Researcher: The target is a cupin domain-containing protein from Chloroflexota, possibly just one domain of it. Its site is a patch of strands and loops, and the binder is an antibody Fv.

Target sequence: MANDKVKIIVPGLEPNQNIPEHSEMTAMYHFLEGNGWMLVDGERLAVAPGATVVMPVGTVRGMEAETRLAFLATRIA

Starting Fv: VH: EVQLQQSGAEIVRSGASVKLSCAASGFTLRNYPIHWVKQRPEQGLEWIGWIYSLIEFEAYAPKFQGKATMTADTSSNTAYLQLSRLTSEDTAVYFCNGALMLRDGNLIQYWGQGTTLTVSS VL: DVLMTQTPLSLPVSLGDQASISCRSSQSLVRSKGDTKLEWYLQKPGQSPKLLIYKVSNRYSGVPDRFSGSGSGTDFTLKISRVEAEDLGVYYCFQQLGSLATFGGGTKLEIK

Predicted complex (target, then binder):
Amino acid sequence: MANDKVKIIVPGLEPNQNIPEHSEMTAMYHFLEGNGWMLVDGERLAVAPGATVVMPVGTVRGMEAETRLAFLATRIA
Amino acid sequence: EVQLQQSGAEIVRSGASVKLSCAASGFTLRNYPIHWVKQRPEQGLEWIGWIYSLIEFEAYAPKFQGKATMTADTSSNTAYLQLSRLTSEDTAVYFCNGALMLRDGNLIQYWGQGTTLTVSS
Amino acid sequence: DVLMTQTPLSLPVSLGDQASISCRSSQSLVRSKGDTKLEWYLQKPGQSPKLLIYKVSNRYSGVPDRFSGSGSGTDFTLKISRVEAEDLGVYYCFQQLGSLATFGGGTKLEIK
């Protein structure tokens, strides 16, 4: 789903895959399956199903999958 | 066999647009950040930006905002670089690169062979 | 933008010499985990760049141990302990901090 204000994606990472650290718009991440970590401005935050993390615009964020890791990401302009 | 195969050389008129391709084989492009790099004749490397289909994310160097548009087609396993309003400054070789850092810190990286773009008056 | 300044621009050597190439960033490249995404590439004429070093000091697969990287913060160095003919070409440093990345201007390693 996408429009000028909101974009929603549902990515899945393979075990040991990562998302490189990057900065972007405000986003909310809701974890659906698996275990791993979000990288948040230099700190690792453990994530698991049911976890929700909100990242303000400009936050340097990344992700590391321990297992297969599925999440919903909502980007807000 | 693992490779990034880039489209052939292009000669295009000033003011036009061009779309260069970078086809991945032996790995799933969606899972790799794809970088684009420009090199003018006798000049150094310039980073254009990166696109990561897994998270539908792209970022561009400020110099290429509005000039370059990166896209990817996961069904054809191919990344694209579109350059608009071409000028002689766009005459260059364009490289694509796929790079993935694994959680254990190991890096997997592949380079395309480059595509020569010539912009004619 | 993070500027990457390489010195020297040209480095003439004799085969067997030690070579040292410097790269300085306009701001610290320290990252969240202490890892610094600083890379060194070699480009030979008519070829794509080839990765030599990543994360400051890690040799990429297949890179000879005569190549070594070091540094921290804003100052980084690539050393070649004994230059061989296959080492000639243009060397680039590369950094990524946040979502953006930058190459250094290049250092040409060439025979005296």

Modeller: Every structure and binding effect we discuss is computed, not measured. Numbering is sequential along each chain; H: and L: mark the antibody's heavy and light chains, and unprefixed residues are the target's. Initially, CDR-H2 covers Ile19, Pro20 and His22, CDR-H3 meets Asn16 and Asn18, and CDR-L1 faces Glu21. Each mutant is compared with the parent, the best design so far.

Researcher: Does H:L54I in CDR-H2 sacrifice predicted binding strength?

Modeller: No, predicted strength is roughly preserved, and the parent stays. Both isomers touch Leu13, so this hydrophobic contact seems tolerant of where the side chain branches.

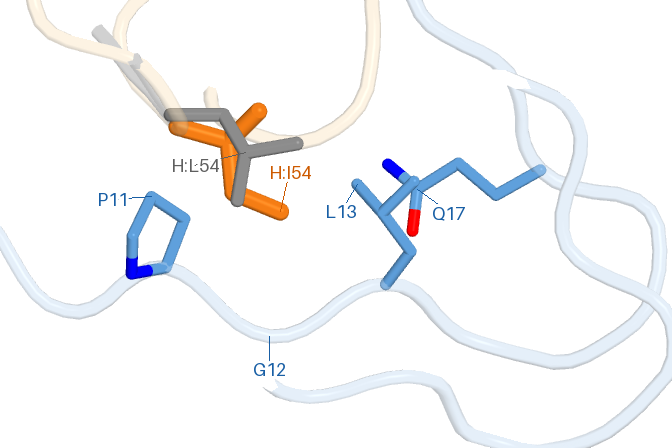
H:L54I near Pro11, Gly12 and Leu13, with the old side chain gray, the new one orange and target residues blue. Only one of the repeated predictions is pictured each time, with dashes for its possible hydrogen bonds; the discussion ignores those that don't recur across predictions.

Researcher: Is H:Y52I worth synthesizing if my goal is tighter binding?

Modeller: Yes, likely worth it: it is predicted to bind far better and becomes the parent. In CDR-H2, tyrosine hydrogen-bonds to Gln17 and the Asn18 backbone and lies against Ile19 and Pro20. Isoleucine keeps only Pro20, while H:Ile55 gains His22. A compact side chain may let the loop settle better, outweighing the lost hydrogen bonds.

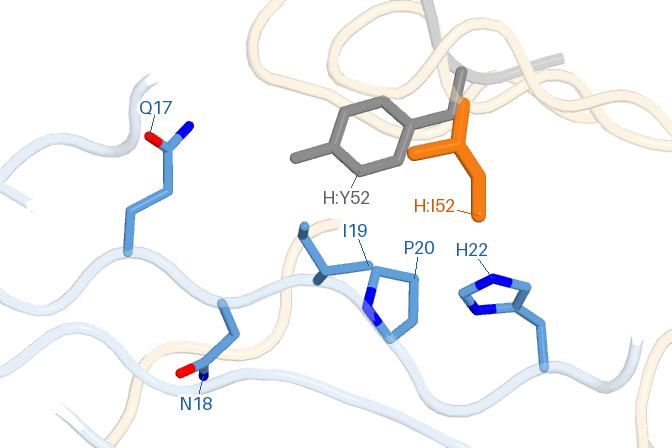
H:Y52I beside Gln17, Asn18, Ile19, Pro20 and His22.

Researcher: Is H:R30T with H:N31S, in CDR-H1, expected to enhance or reduce affinity?

Modeller: It is expected to enhance it, and both substitutions carry forward. H:Arg30 has no stable contact, whereas the H:Thr30 backbone hydrogen-bonds to Gln17. H:Ser31 only grazes Gln17, giving up asparagine's hydrogen bond. Elsewhere, H:Leu54 gains Ile19 and L:Ser32 gains Asp41. Smaller residues may ease the loop's approach, though this mutant cannot apportion the credit.

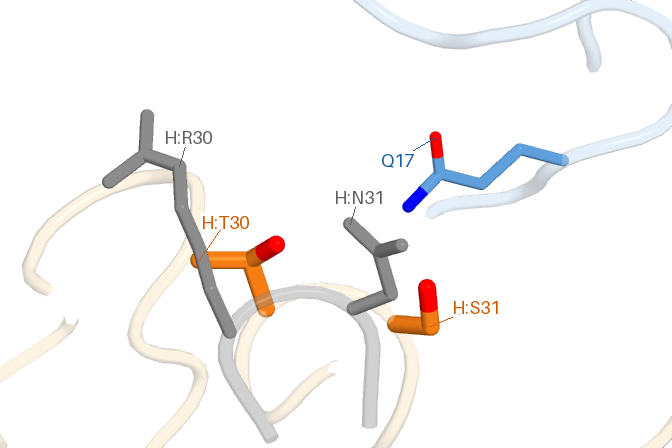
H:R30T and H:N31S beside Gln17.

Researcher: Does H:F57L with H:L102T cost binding strength in the predictions?

Modeller: Yes, a great deal of predicted strength, so the parent stays. H:Leu57 in CDR-H2 keeps phenylalanine's contacts with His22 and Glu24 and adds Arg75, but H:Trp50 loses His22. In CDR-H3, H:Thr102 loses leucine's faint touch on Asn18. An aromatic ring may suit His22 better, but either substitution could be responsible.

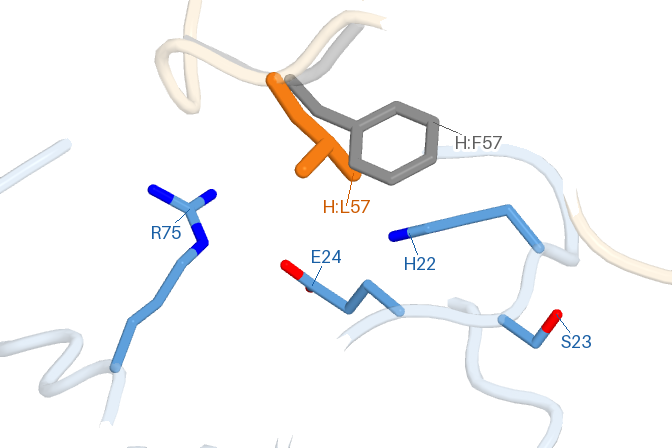
H:F57L near His22, Glu24 and Arg75.

Researcher: Would H:P33A be worth making for tighter binding?

Modeller: No, it is predicted to bind worse and is dropped. Alanine still meets Pro20, but the H:Thr30 bond to Gln17 and the L:Ser32 contact with Asp41 disappear. New polar contacts, H:Ser31 to Gln17 and L:Lys33 to Glu43, apparently fail to compensate. Proline's rigid ring may hold CDR-H1 in shape.

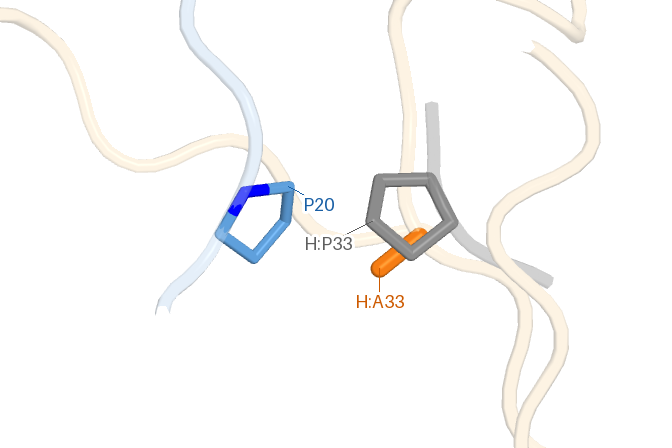
H:P33A beside Pro20.

Researcher: Is L:K33N in CDR-L1 expected to be affinity-enhancing or affinity-reducing?

Modeller: Expected to be strongly reducing, so lysine stays. In the parent it touches Gly42 and forms a salt bridge with Glu21; the shorter, neutral asparagine meets Asp41 and Val60 instead. Heavy-chain contacts with Gln17, Ile19 and Pro20 are also lost, suggesting that lysine helps orient the whole Fv.

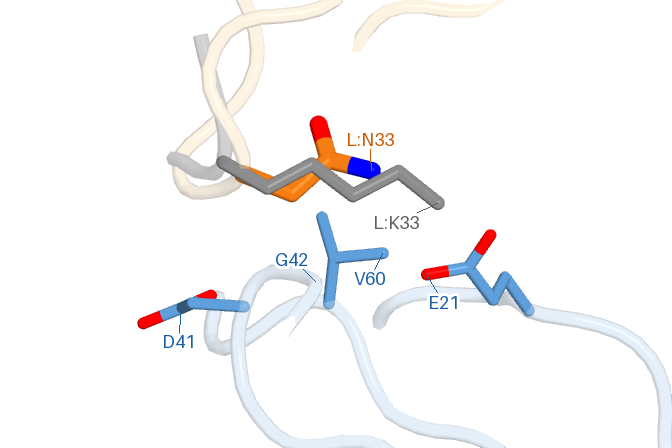
L:K33N near Glu21, Asp41, Gly42 and Val60, with the old binder laid onto the new pose.

Researcher: Does H:E56Y with L:S99T sacrifice modelled binding strength?

Modeller: Yes, modelled strength falls, and neither is kept. H:Tyr56 in CDR-H2 rests against Lys7 and Ile9 but cannot replace glutamate's salt bridge with Lys7. In CDR-L3, L:Thr99 preserves serine's hydrogen bonds to Ser23. The lost charge pair is the likelier cause, though it is not isolated.

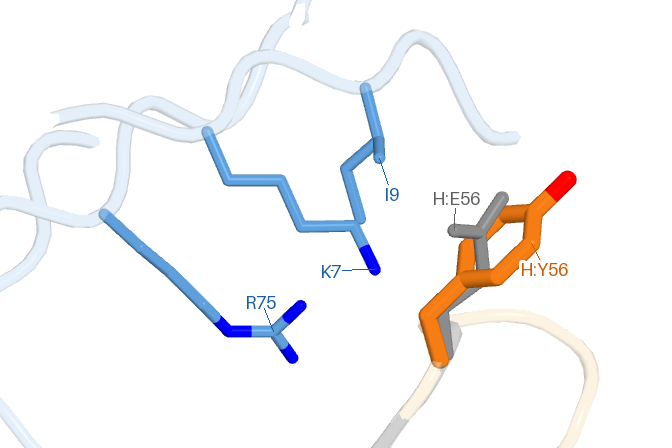
H:E56Y near Lys7, Ile9 and Arg75.

Researcher: Is H:I52Y with L:K33N worth synthesizing for a tighter binder?

Modeller: No, it is predicted to bind far worse, and the parent stands. H:Tyr52 regains its bond to the Asn18 backbone but lacks isoleucine's contact with His22 in this parent. L:Asn33 keeps Gly42 and loses Glu21. The result agrees with the separate comparisons at both positions.

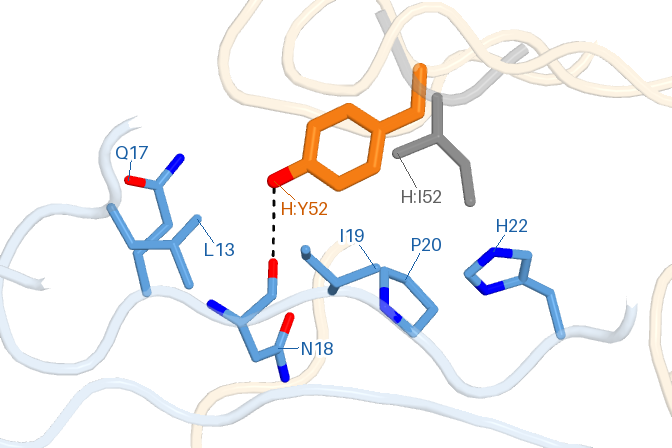
H:I52Y beside Asn18, Ile19, Pro20 and His22.

Researcher: Should I expect H:L54F with H:L100F to raise or lower affinity?

Modeller: The pair is expected to lower it, so both leucines stay. H:Phe54 touches Leu13 and Ile19 just as leucine does, while H:Phe100 in CDR-H3 loses a marginal contact with Asn18. The larger rings find no new partners, but the contacts do not clearly explain the decline.

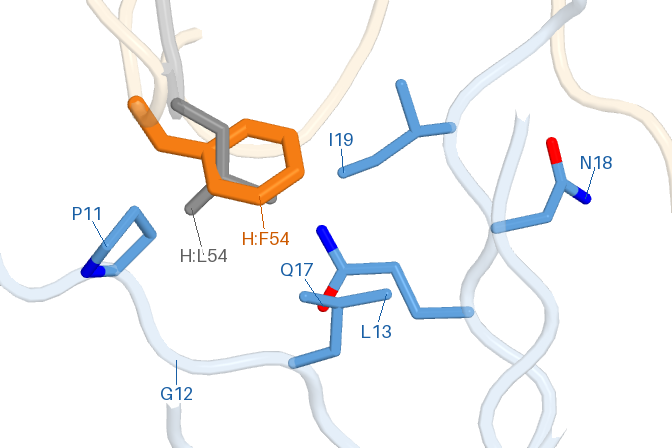
H:L54F near Leu13 and Ile19.

Researcher: Does H:R103N with L:S32L give up predicted binding strength?

Modeller: No, predicted strength improves, and this becomes the parent. In CDR-H3, H:Arg103 hydrogen-bonds to Asn16 and touches Glu64, but sits near the positively charged Arg44. Asparagine removes that likely repulsion and hydrogen-bonds to the Ala65 backbone, while its own backbone pairs with that of Asn16. In CDR-L1, L:Leu32 keeps serine's Asp41 contact and adds the hydrophobic Val60. H:Leu54 also gains Pro11 and Gly12, and the Gln17 bond passes from H:Thr30 to H:Ser31. Either substitution, or both, could supply the gain.

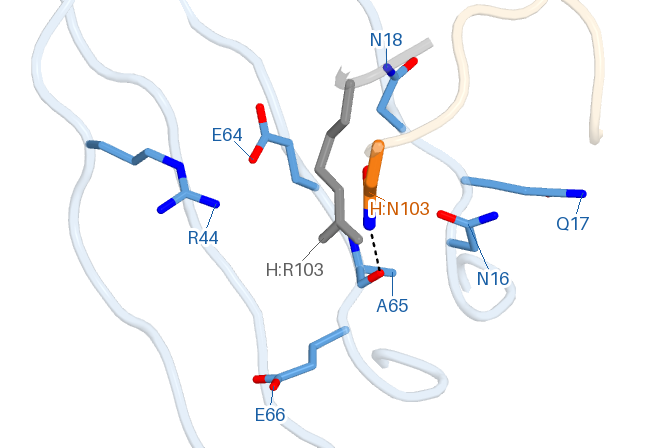
H:R103N near Asn16, Arg44, Glu64 and Ala65.

Researcher: Is H:L100F with L:S99K worth making if I want tighter binding?

Modeller: No, its computed binding is far worse, and it is set aside. H:Phe100 loses the Gln17 contact that leucine now makes, and L:Lys99 merely brushes Ser23, where serine bonds to the backbone. The backbone pairing of H:Asn103 with Asn16 also goes. Extra bulk may unsettle either CDR3 loop.

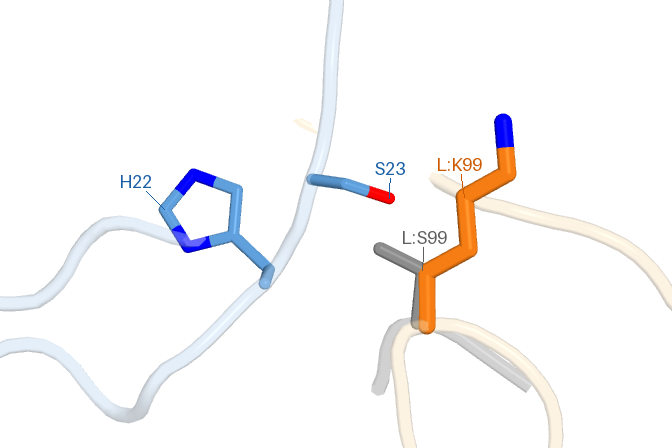
L:S99K beside His22 and Ser23.

Researcher: Is H:I52F with L:G98D expected to enhance or reduce affinity?

Modeller: Expected to reduce it greatly, so the parent stays. H:Phe52 keeps Ile19 and Pro20 but, like tyrosine, misses His22. In CDR-L3, L:Gly98 skims Glu21; aspartate adds only glancing contacts with His22, Ser23 and Val60. The ring may fit poorly, or an acid near Glu21 may be unwelcome.

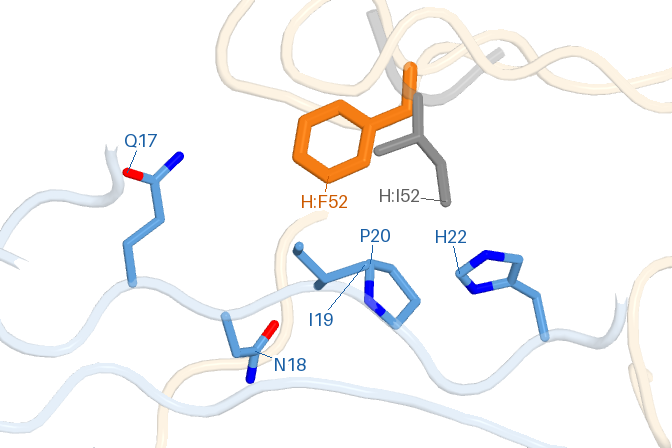
H:I52F beside Ile19, Pro20 and His22.

Researcher: Does H:N103Y sacrifice predicted binding strength?

Modeller: Yes, the predicted loss is large, and asparagine stays. Tyrosine hydrogen-bonds to Arg44 and touches Glu64, but abandons the bonds to Asn16 and Ala65, while H:Leu100 loses Gln17. Since tyrosine is neutral too, avoiding positive charge seems insufficient; a short side chain probably permits the close backbone pairing.

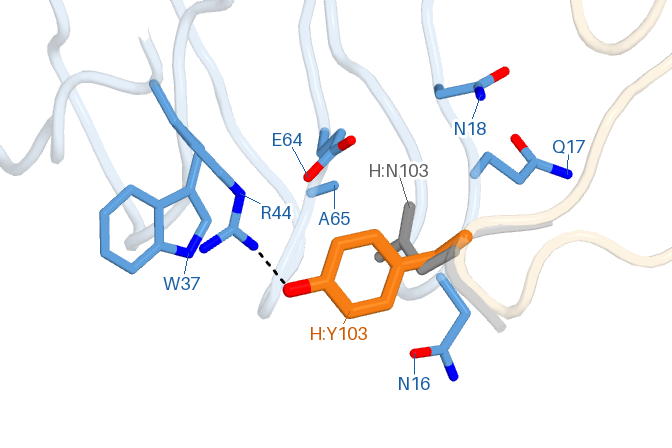
H:N103Y near Asn16, Arg44, Glu64 and Ala65.

Researcher: Is the reversion H:S31N worth synthesizing for tighter binding?

Modeller: Probably not; predicted binding looks unchanged, and serine stays. Asparagine rests against Gln17 without serine's hydrogen bond, so that bond seems dispensable. This hints that H:R30T drives the earlier CDR-H1 gain, although the background now differs.

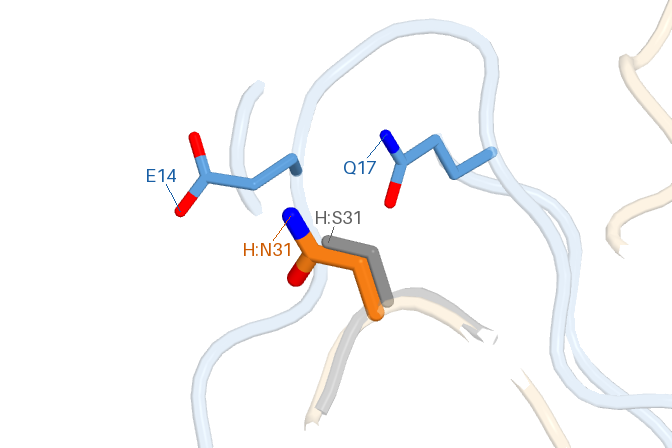
H:S31N near Glu14 and Gln17.

Researcher: Is H:I52L with H:L100Y expected to be affinity-enhancing or affinity-reducing?

Modeller: Expected to be reducing, and neither is kept. H:Leu52 retains Ile19 but loses Pro20 and His22, and H:Tyr100 loses Gln17. Isoleucine's shape may matter beyond its hydrophobicity, though the ring at H:100 could also be responsible.

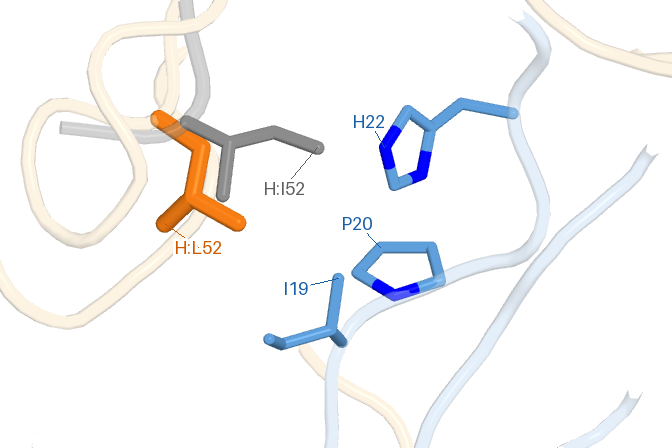
H:I52L beside Ile19, Pro20 and His22.

Researcher: Which design comes out best overall?

Modeller: The one carrying H:R30T, H:N31S, H:Y52I, H:R103N and L:S32L. It is predicted to bind far better than the start, and its interface is modelled with confidence.

Final Fv: VH: EVQLQQSGAEIVRSGASVKLSCAASGFTLTSYPIHWVKQRPEQGLEWIGWIISLIEFEAYAPKFQGKATMTADTSSNTAYLQLSRLTSEDTAVYFCNGALMLNDGNLIQYWGQGTTLTVSS VL: DVLMTQTPLSLPVSLGDQASISCRSSQSLVRLKGDTKLEWYLQKPGQSPKLLIYKVSNRYSGVPDRFSGSGSGTDFTLKISRVEAEDLGVYYCFQQLGSLATFGGGTKLEIK

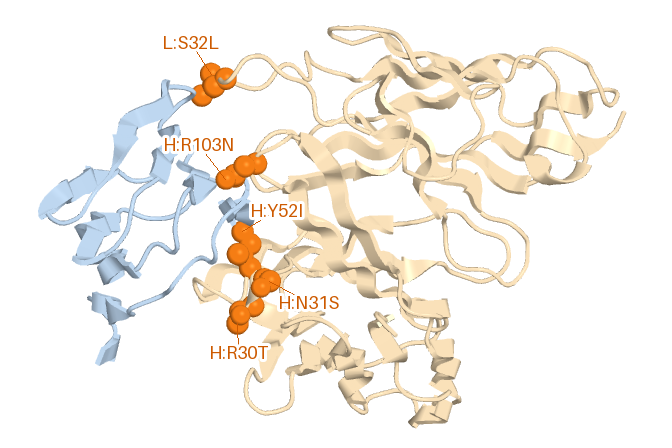
The final complex, with the target pale blue, the binder pale orange and side chains that differ from the start as orange spheres.

Researcher: What does this target want from a binder?

Modeller: The predictions favor a close hydrophobic fit over Ile19, Pro20 and His22: compact, beta-branched H:Ile52, surrounded by H:Pro33, H:Trp50, H:Ile55 and H:Phe57, with an aliphatic residue at H:54. Along Asn16 to Asn18, they favor backbone hydrogen bonds from H:Met101 and the short, neutral H:Asn103. At the edges, they favor complementary charges, with H:Glu56 facing Lys7 and L:Arg31 and L:Lys33 near Glu21. The best design also places leucine at L:32 by Val60 and a small hydroxyl residue at L:99 by Ser23, while H:31 accepts serine or asparagine.

The clearest things to avoid are tyrosine at H:52 or H:103, asparagine at L:33 and alanine at H:33. Aromatics at H:100, larger charged residues at L:98 or L:99, and replacing H:Glu56 or H:Phe57 also look unfavorable, but that evidence comes only from paired substitutions.